# Substitutions in a minibinder against molybdopterin-guanine dinucleotide biosynthesis protein B

Bacterial target: MSGPAVIAVSGVKNSGKTTFLEHVTPILRAMGLRVGIIKHDGHDFEPDVPGTDSRRLREAGAQAVAVYSANRWMLVCEEPDVALSDLLDQMRGMDVVLLEGQKHSDWPKIELVRAAVSNESVCRPDTLLALATDTGVRIPGVPALPLDGYEDAARLIFSCVKRL

Starting 87-residue binder: DPREEVREAFERELDEARKAGLTSEEISEALLLFARFVSSGGELSEESRREVRKYMQENGMSEEIVRFFFAIARVQNKLGFYPRLRQ

Predicted complex (target, then binder):
Amino acid sequence: MSGPAVIAVSGVKNSGKTTFLEHVTPILRAMGLRVGIIKHDGHDFEPDVPGTDSRRLREAGAQAVAVYSANRWMLVCEEPDVALSDLLDQMRGMDVVLLEGQKHSDWPKIELVRAAVSNESVCRPDTLLALATDTGVRIPGVPALPLDGYEDAARLIFSCVKRL
Amino acid sequence: DPREEVREAFERELDEARKAGLTSEEISEALLLFARFVSSGGELSEESRREVRKYMQENGMSEEIVRFFFAIARVQNKLGFYPRLRQ
């Protein structure tokens, strides 16, 4: 039984997680993978632009609004405390799901250590697939990549999908 | 495994792009455009091919980058691999 490989991209604030995901995702897509991304936003967020029809319908009290077109759709739910496992279930059709964050979790991860904001690893070493860094930080048994080592990161991520 | 076949073909096209002198930045630009193109729903009709080519030329992408982009797209079509959520 296989679902998507689940791999976190982790690091402290401003370590470049979003930029890293922006560069790695097209490579994974070019390798033929279906890619999902889950981000936990620690602040309340507003998914719609004010004044759009979908925003107005939620403000009128709809607890779920779906919008769709020929090529894409979205669903916004006013649902407290959604579990990560529920979000992963919605993405069960992906080959890989990347989690932005999750630095203290048990999820396998690539940790970013960016000299501009930090000089140390903060993730549990036994969960690290690799360290992507422009510092001299190294962890025994953990491969080190350049901070912009997107192709090698994508190859590493791909190898996790092949472990079906 | 169709995924492995696509990956291997991609790696060959990546090597060819580097031999043709494409920089890592140019390759990244092409890959980003490829990812956007697939997200916009598309089999490459002749019209779509012209529109993508026009976009790339208007944004100053070299003929080598254009060739690389369409090589990646062809790899996925030629192998019969088409990502679908329900297969």
């Amino acid at each position: 039984m296989s679902g998507p490989a689940v791999i976190a991209v982790s690091g402290v604030k401003n370590s470049g997680k979003t930029t890293f995901l922006e560069h790695v995702t097209p490579i994974l897509r070019a390798m033929g993978l279906r890619v999902g991304i889950i981000k936990h936003d620690g602040h309340d967020f507003e998914p719609d632009v004010p004044g759009t029809d979908s925003r107005r319908l939620r403000e009128a009290g709809a607890q779920a609004v779906a919008v769709y077109s020929a090529n894409r759709w979205m669903l916004v739910c006013e649902e407290p405390d959604v579990a990560l496992s529920d979000l992963l279930d919605q993405m069960r059709g992906m080959d890989v799901v990347l989690l932005e964050g999750q630095k203290h979790s048990d999820w396998p991860k690539i940790e970013l250590v960016r000299a501009a904001v930090s000089n140390e690893s903060v993730c549990r070493p036994d969960t690290l697939l690799a360290l992507a860094t422009d510092t001299g930080v190294r962890i025994p048994g953990v491969p080190a990549l350049p901070l912009d080592g997107y192709e090698d990161a994508a190859r590493l991520i791909f190898s996790c999908v092949k472990r079906l | 495994d169709p995924r492995e076949e696509v990956r291997e073909a991609f790696e060959r096209e990546l090597d060819e792009a580097r031999k043709a002198g494409l920089t890592s930045e140019e390759i990244s630009e092409a890959l980003l455009l490829f990812a956007r193109f697939v997200s916009s729903g598309g089999e490459l009709s002749e019209e779509s091919r012209r529109e993508v080519r026009k976009y790339m030329q208007e944004n100053g992408m070299s003929e080598e980058i254009v060739r690389f982009f369409f090589a990646i797209a062809r790899v996925q079509n030629k192998l019969g691999f088409y990502p679908r959520l329900r297969q």

The site centres on the target's helical Pro26, Ile27, Ala30 and Met31, with Phe158 nearby and charged residues around them. The binder's Phe10 rests on the target's Ile27, Ala30 and Met31, while its Arg3, Glu11 and Arg18 pair with the target's Asp95, Arg155 and Glu151, respectively.

All structures and binding effects here are computed, not measured. Each mutant is compared with the template, the best design so far.

## 1. Positions 35 and 84

Serine replaces Ala35, which touches target Pro26, and leucine replaces Arg84, which has no steady partner. Per the model, this greatly impairs recognition. Ser35 only grazes target Arg29, Leu84 stays free, and binder Phe34 loses its packing, suggesting a loosened second helix.

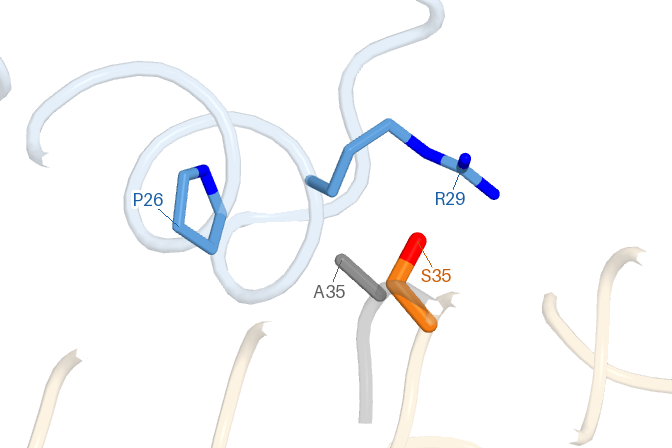
Serine in place of Ala35 near target Pro26 and Arg29, with the old side chain gray, the new orange and target residues blue. Dashes in these pictures mark polar contacts in a single prediction; the description keeps to bonds found in a majority of the models.

## 2. Positions 39 and 76

Asparagine replaces both Ser39, which grazes target Arg29, and Gln76, which hydrogen-bonds to the target backbone at Arg29 and Ala30. The mutant is predicted to be a far better binder and becomes the template. Asn39 hydrogen-bonds to Arg29, while the shorter Asn76 keeps the Ala30 bond. Both amides plausibly suit this spot, but their contributions cannot be separated.

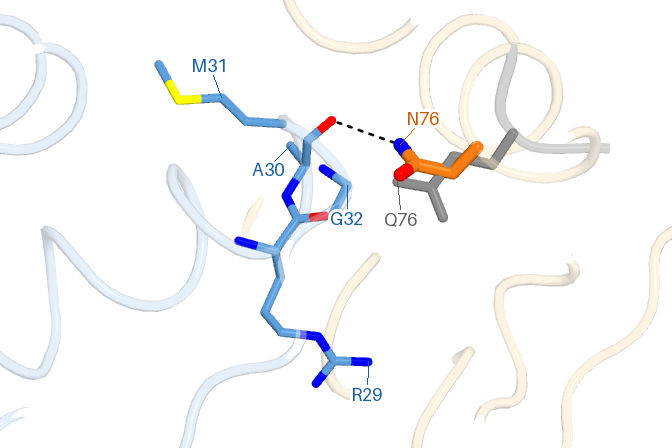
Asparagine in place of Gln76, beside target Arg29 through Gly32.

## 3. Positions 10 and 83

Tyrosine replaces Phe10, on target Ile27, Ala30 and Met31, and glutamine replaces Pro83, on target Arg34. The mutant ranks about equally for predicted binding, so the template stays. Tyr10 keeps the packing and hydrogen-bonds to target Glu151, but binder Arg18 loses its salt bridge there, perhaps cancelling the gain.

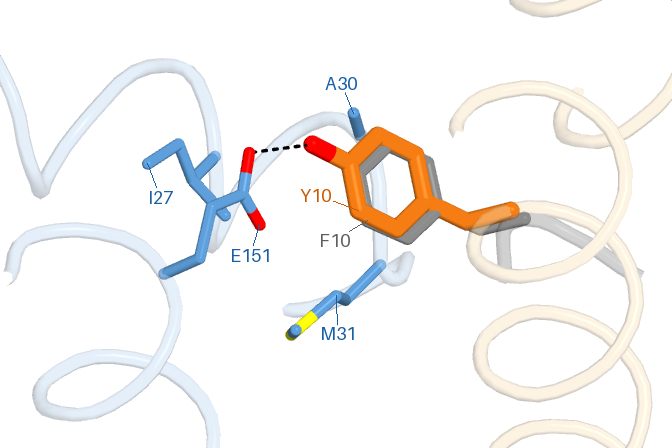
Tyrosine in place of Phe10, with target Ile27, Ala30, Met31 and Glu151.

## 4. Positions 28, 48, 72 and 79

Alanine replaces Ser28, barely at target His23, and valine the unengaged Ser48. Phenylalanine replaces Ile72, on target Ala30, and alanine Leu79, on target Gly32. Modelled recognition drops sharply, with no reliable placement. A ring at 72 may crowd the target, while Ala79 may fall short.

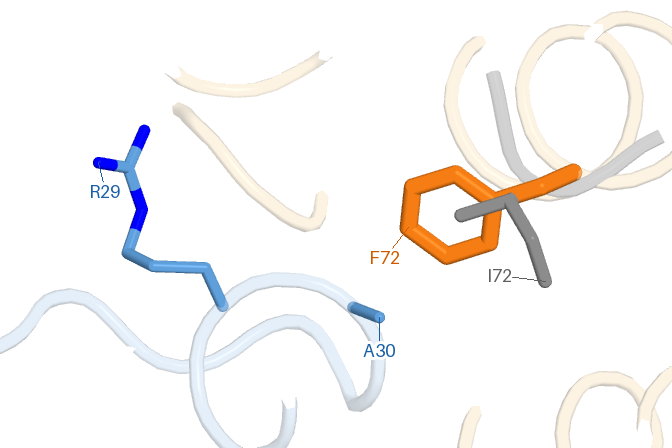
Phenylalanine in place of Ile72, overlaid on the template's pose near target Arg29 and Ala30.

## 5. Positions 3, 7, 11 and 24

Leucine replaces Arg3, which bonds to target Asp95 and the Lys162 backbone, and tyrosine replaces Arg7, on target Met31 and Phe158. Methionine replaces Glu11, paired with target Arg155, and aspartate the unengaged Ser24. Predicted binding is essentially unchanged, and the template stays. Leu3 meets target Gly32, Leu33 and Phe158, Tyr7 keeps the same partners, and Met11 leans on Arg155. Nonpolar packing may offset the surrendered salt bridges.

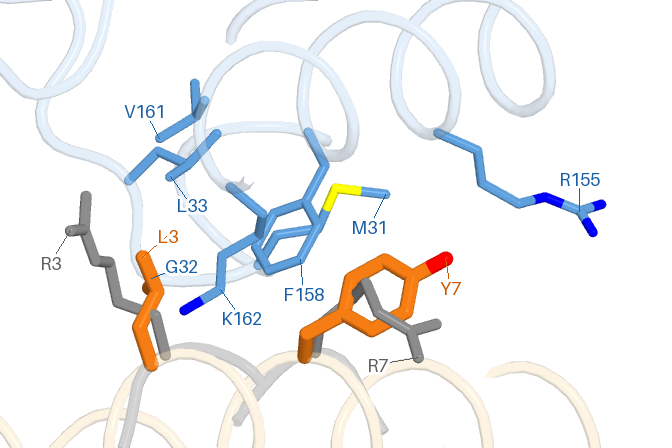
Leucine and tyrosine in place of Arg3 and Arg7, near target Met31, Leu33 and Phe158.

## 6. Positions 10 and 39

Valine replaces the central Phe10, and leucine replaces Asn39, hydrogen-bonded to target Arg29. The mutant ranks far lower for predicted binding. Val10 no longer reaches target Ile27, and Leu39 cannot make the hydrogen bond. Either loss could be responsible.

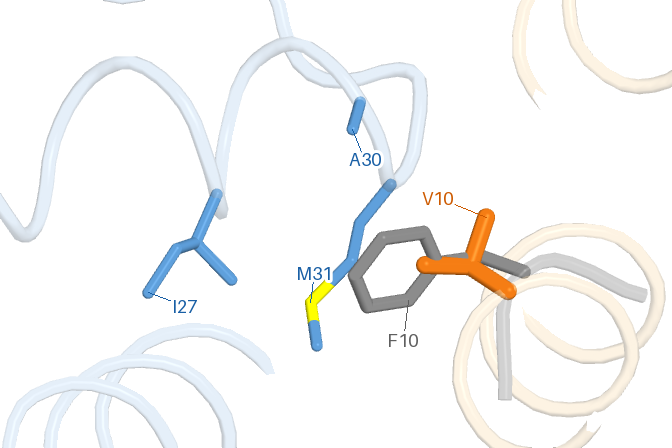
Valine in place of Phe10, facing target Ile27, Ala30 and Met31.

## 7. Positions 6, 34, 40 and 79

Tyrosine replaces Val6, on target Met31, and alanine Phe34, on target Ala30. Aspartate replaces Ser40, whose backbone bonds to target Asn71, and phenylalanine Leu79, on target Gly32. Per the model, recognition suffers badly, and the binding position becomes uncertain. Adding two rings and removing another may spoil a close fit.

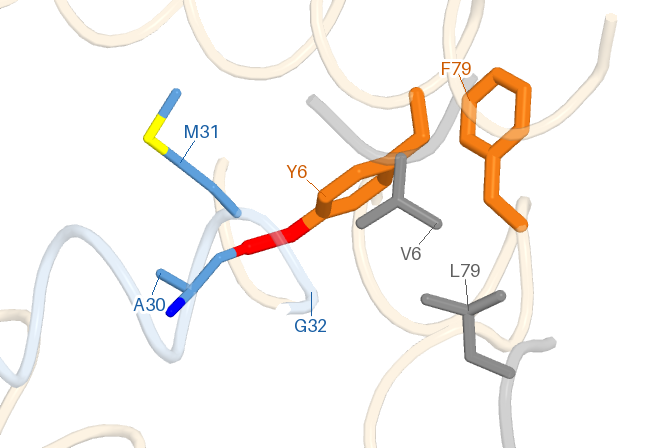
Tyrosine and phenylalanine in place of Val6 and Leu79, near target Ala30, Met31 and Gly32.

## 8. Positions 1 and 34

Glutamine replaces Asp1, which brushes target Arg163 and Leu164, and leucine replaces Phe34, on target Ala30. The result is predicted to be a poorer binder. Neither newcomer holds a steady contact, suggesting that leucine lacks the ring's reach or that the terminal acid helps near this basic tail.

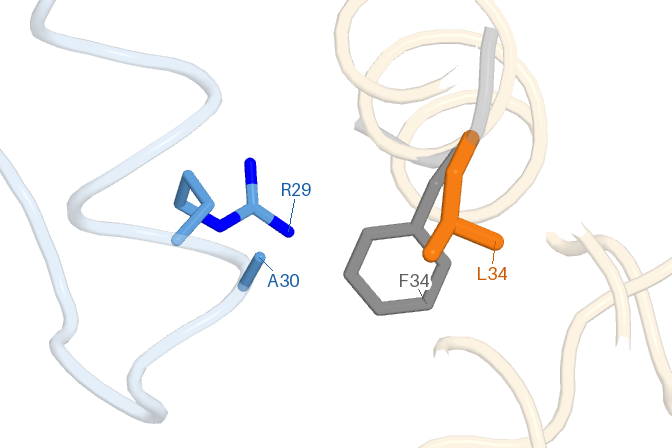
Leucine in place of Phe34, near target Arg29 and Ala30.

## 9. Positions 3, 7, 11 and 83

Glutamate replaces Arg3 and proline Glu11, partners of target Asp95 and Arg155. Histidine replaces both Arg7, on target Met31 and Phe158, and Pro83, on target Arg34. The mutant ranks much lower for computed binding and finds no dependable pose. Glu3 could repel Asp95, and proline probably disrupts the first helix.

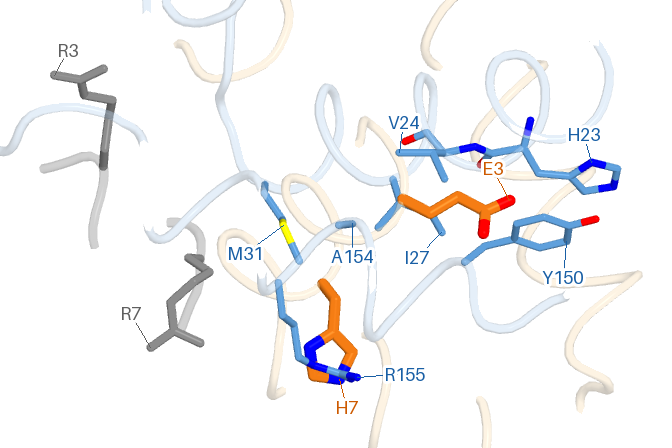
Glutamate and histidine in place of Arg3 and Arg7, overlaid on the template's pose with target Ile27, Met31 and Arg155.

## 10. Positions 3, 14, 35 and 39

Tyrosine replaces Arg3, paired with target Asp95, and valine Leu14, which grazes target Glu151 and Arg155. Glutamate replaces Ala35 and aspartate Asn39, both at target Arg29. Modelled recognition is severely impaired, leaving no trustworthy placement. Acids might seem suited to arginine, but their cost in lost hydration may outweigh the attraction.

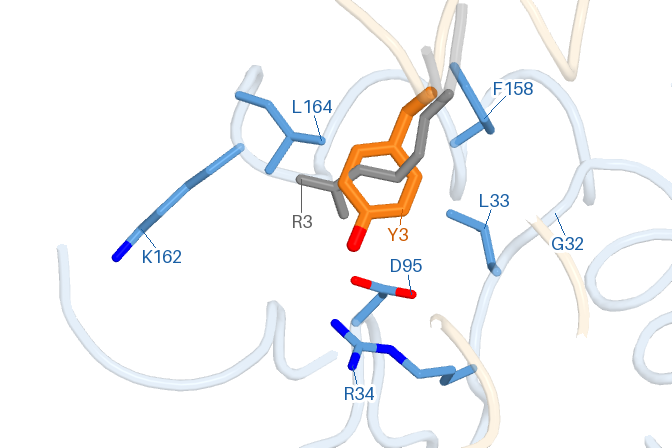
Tyrosine in place of Arg3, overlaid on the template's pose near target Leu33, Asp95 and Phe158.

## 11. Positions 28 and 32

Aspartate replaces both Ser28, barely at target His23, and Leu32, on target Pro26. The prediction is a far poorer binder without a settled pose. A charge probably sits badly against proline's nonpolar ring, and target Glu22 may add repulsion.

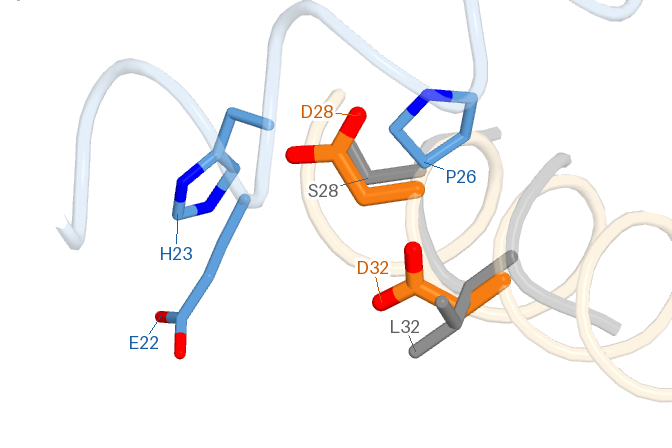
Aspartates in place of Ser28 and Leu32, overlaid on the template's pose near target Glu22, His23 and Pro26.

## 12. Positions 4, 7, 10 and 35

Phenylalanine replaces Glu4, which grazes target Phe158, and Arg7, on target Met31 and Phe158. Leucine replaces the central Phe10, and tyrosine Ala35, on target Arg29. The mutant ranks far lower for predicted binding and cannot be placed reliably. Leu10 may underfill its site, and Tyr35 may overfill its own.

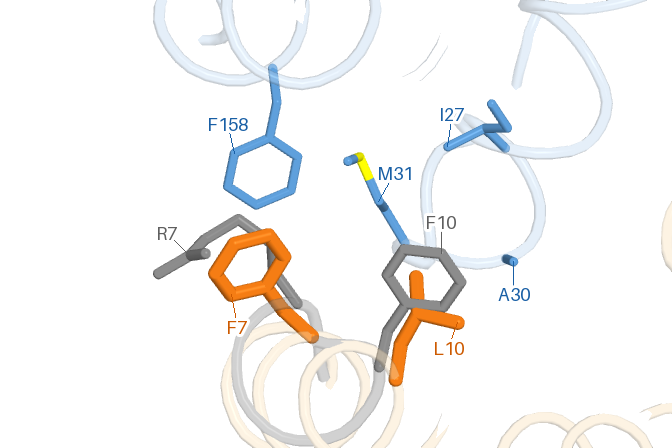
Phenylalanine and leucine in place of Arg7 and Phe10, near target Ile27, Met31 and Phe158.

## 13. Positions 1 and 7

Tyrosine replaces Asp1, by the target's tail, and leucine replaces Arg7, on target Met31 and Phe158. Per the model, this impairs recognition. Leu7 keeps both partners, but Tyr1 finds none, and binder Arg3 loses its bond to target Lys162. Mutant 8 loses that bond too, which may implicate the removal of Asp1.

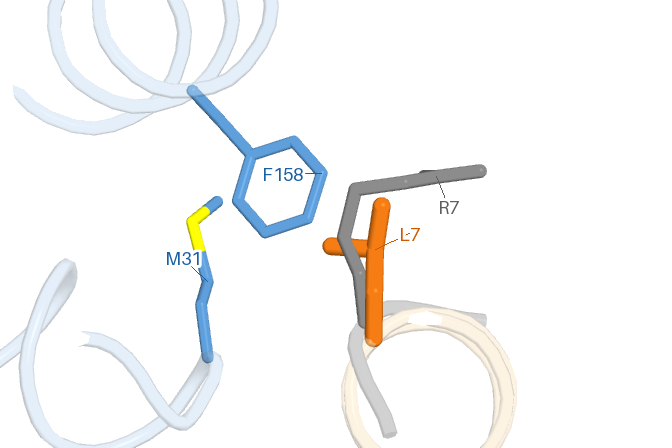
Leucine in place of Arg7, against target Met31 and Phe158.

## 14. Positions 2, 4, 31 and 87

Arginine replaces Pro2, glutamine Glu4 and serine Gln87, which only skim target Leu164, Phe158 and Arg34, respectively. Aspartate replaces Leu31, on target Pro26 and Ile27. Predicted binding is much poorer, with no credible pose. Burying Asp31 against nonpolar residues is the likeliest cause.

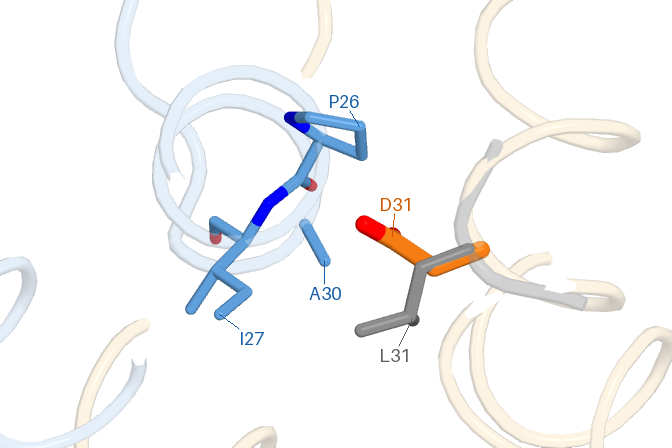
Aspartate in place of Leu31, overlaid on the template's pose by target Pro26, Ile27 and Ala30.

## 15. Positions 3, 4, 7 and 72

Leucine replaces both Arg3, paired with target Asp95, and Glu4, which grazes target Phe158. Tyrosine replaces Arg7, on target Met31 and Phe158, and valine Ile72, on target Ala30. The mutant ranks higher for predicted binding and becomes the template.

Both leucines lie against target Phe158 and Lys162, Tyr7 also reaches Leu164, and Val72 retains Ala30. Binder Asp1 gains a salt bridge to Lys162. Mutant 5 also carries Leu3 and Tyr7 without a gain, so the extra packing of Leu4 may matter, though other differences prevent assigning credit.

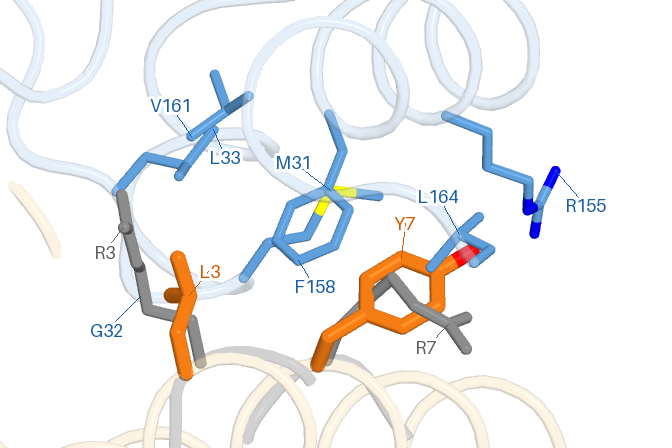
Leucine and tyrosine in place of Arg3 and Arg7, with target Met31, Leu33, Phe158 and Leu164.

## 16. Positions 11 and 83

Methionine replaces Glu11, paired with target Arg155, and arginine replaces Pro83, now barely at target Met94. Modelled recognition is left about intact, and the template stays. Met11 trades the salt bridge for packing. Arg83 bonds to target Asp95 and the Gly32 backbone but approaches the like-charged Arg34, so gains and losses may balance.

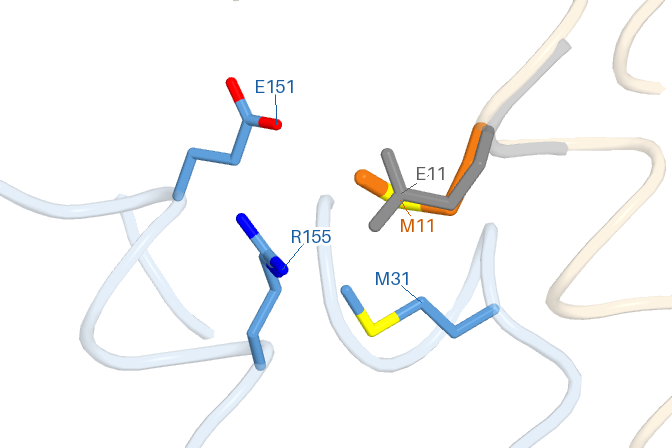
Methionine in place of Glu11, near target Met31, Glu151 and Arg155.

## 17. Positions 4, 7, 11 and 32

Phenylalanine replaces Leu4 and histidine Tyr7, both on target Phe158. Arginine replaces Glu11, paired with target Arg155, and glutamine Leu32, on target Pro26. The mutant is predicted to be a poorer binder. Gln32 keeps its contact, but Phe4 disengages, His7 misses target Leu164, and Arg11 faces a like charge. Reduced packing and repulsion probably both contribute.

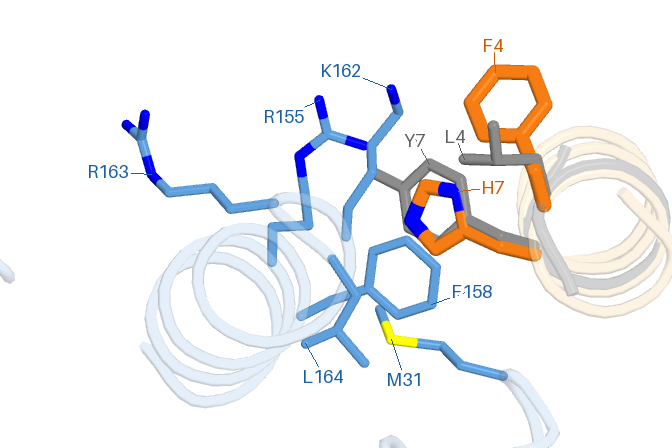
Phenylalanine and histidine in place of Leu4 and Tyr7, near target Met31, Phe158 and Leu164.

## What the target wants

Mutant 15, which also carries Asn39 and Asn76 from mutant 2, is the best design. It has a confidently modelled interface and is predicted to bind far better than the start.

Final sequence: DPLLEVYEAFERELDEARKAGLTSEEISEALLLFARFVNSGGELSEESRREVRKYMQENGMSEEIVRFFFAVARVNNKLGFYPRLRQ

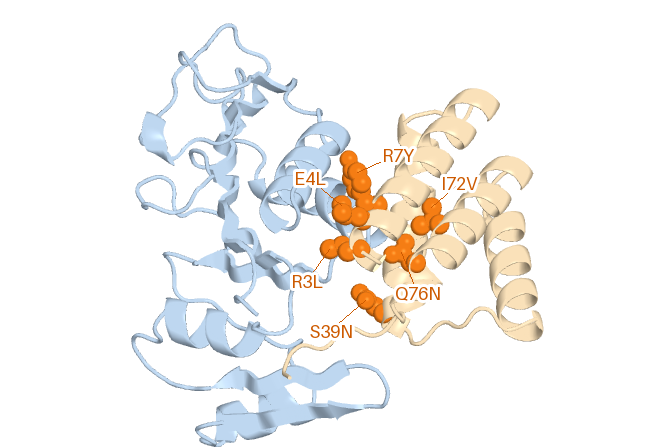
The final complex, with the target pale blue, the binder pale orange and side chains that differ from the start as orange spheres.

The predictions favor nonpolar cover over the target's Pro26, Ile27, Ala30 and Met31: an aromatic ring at binder position 10, phenylalanine at 34, leucines at 31 and 32, and a compact alanine at 35. Around target Phe158, they favor leucines at 3 and 4 with tyrosine at 7. Valine or isoleucine at 72 and leucine at 79 complete the packing.

Among the binder's polar residues, they favor Asn39 toward target Arg29, Asn76 toward the Ala30 backbone, and Asp1 near Lys162. Position 11 appears to accept glutamate or methionine, and 83 tolerates several side chains.

They disfavor acids at 31 or 32, smaller side chains at 10 or 34, bulky rings at 35, 72 or 79, and proline or positive charge at 11. Because every mutant combines substitutions, these preferences remain inferences.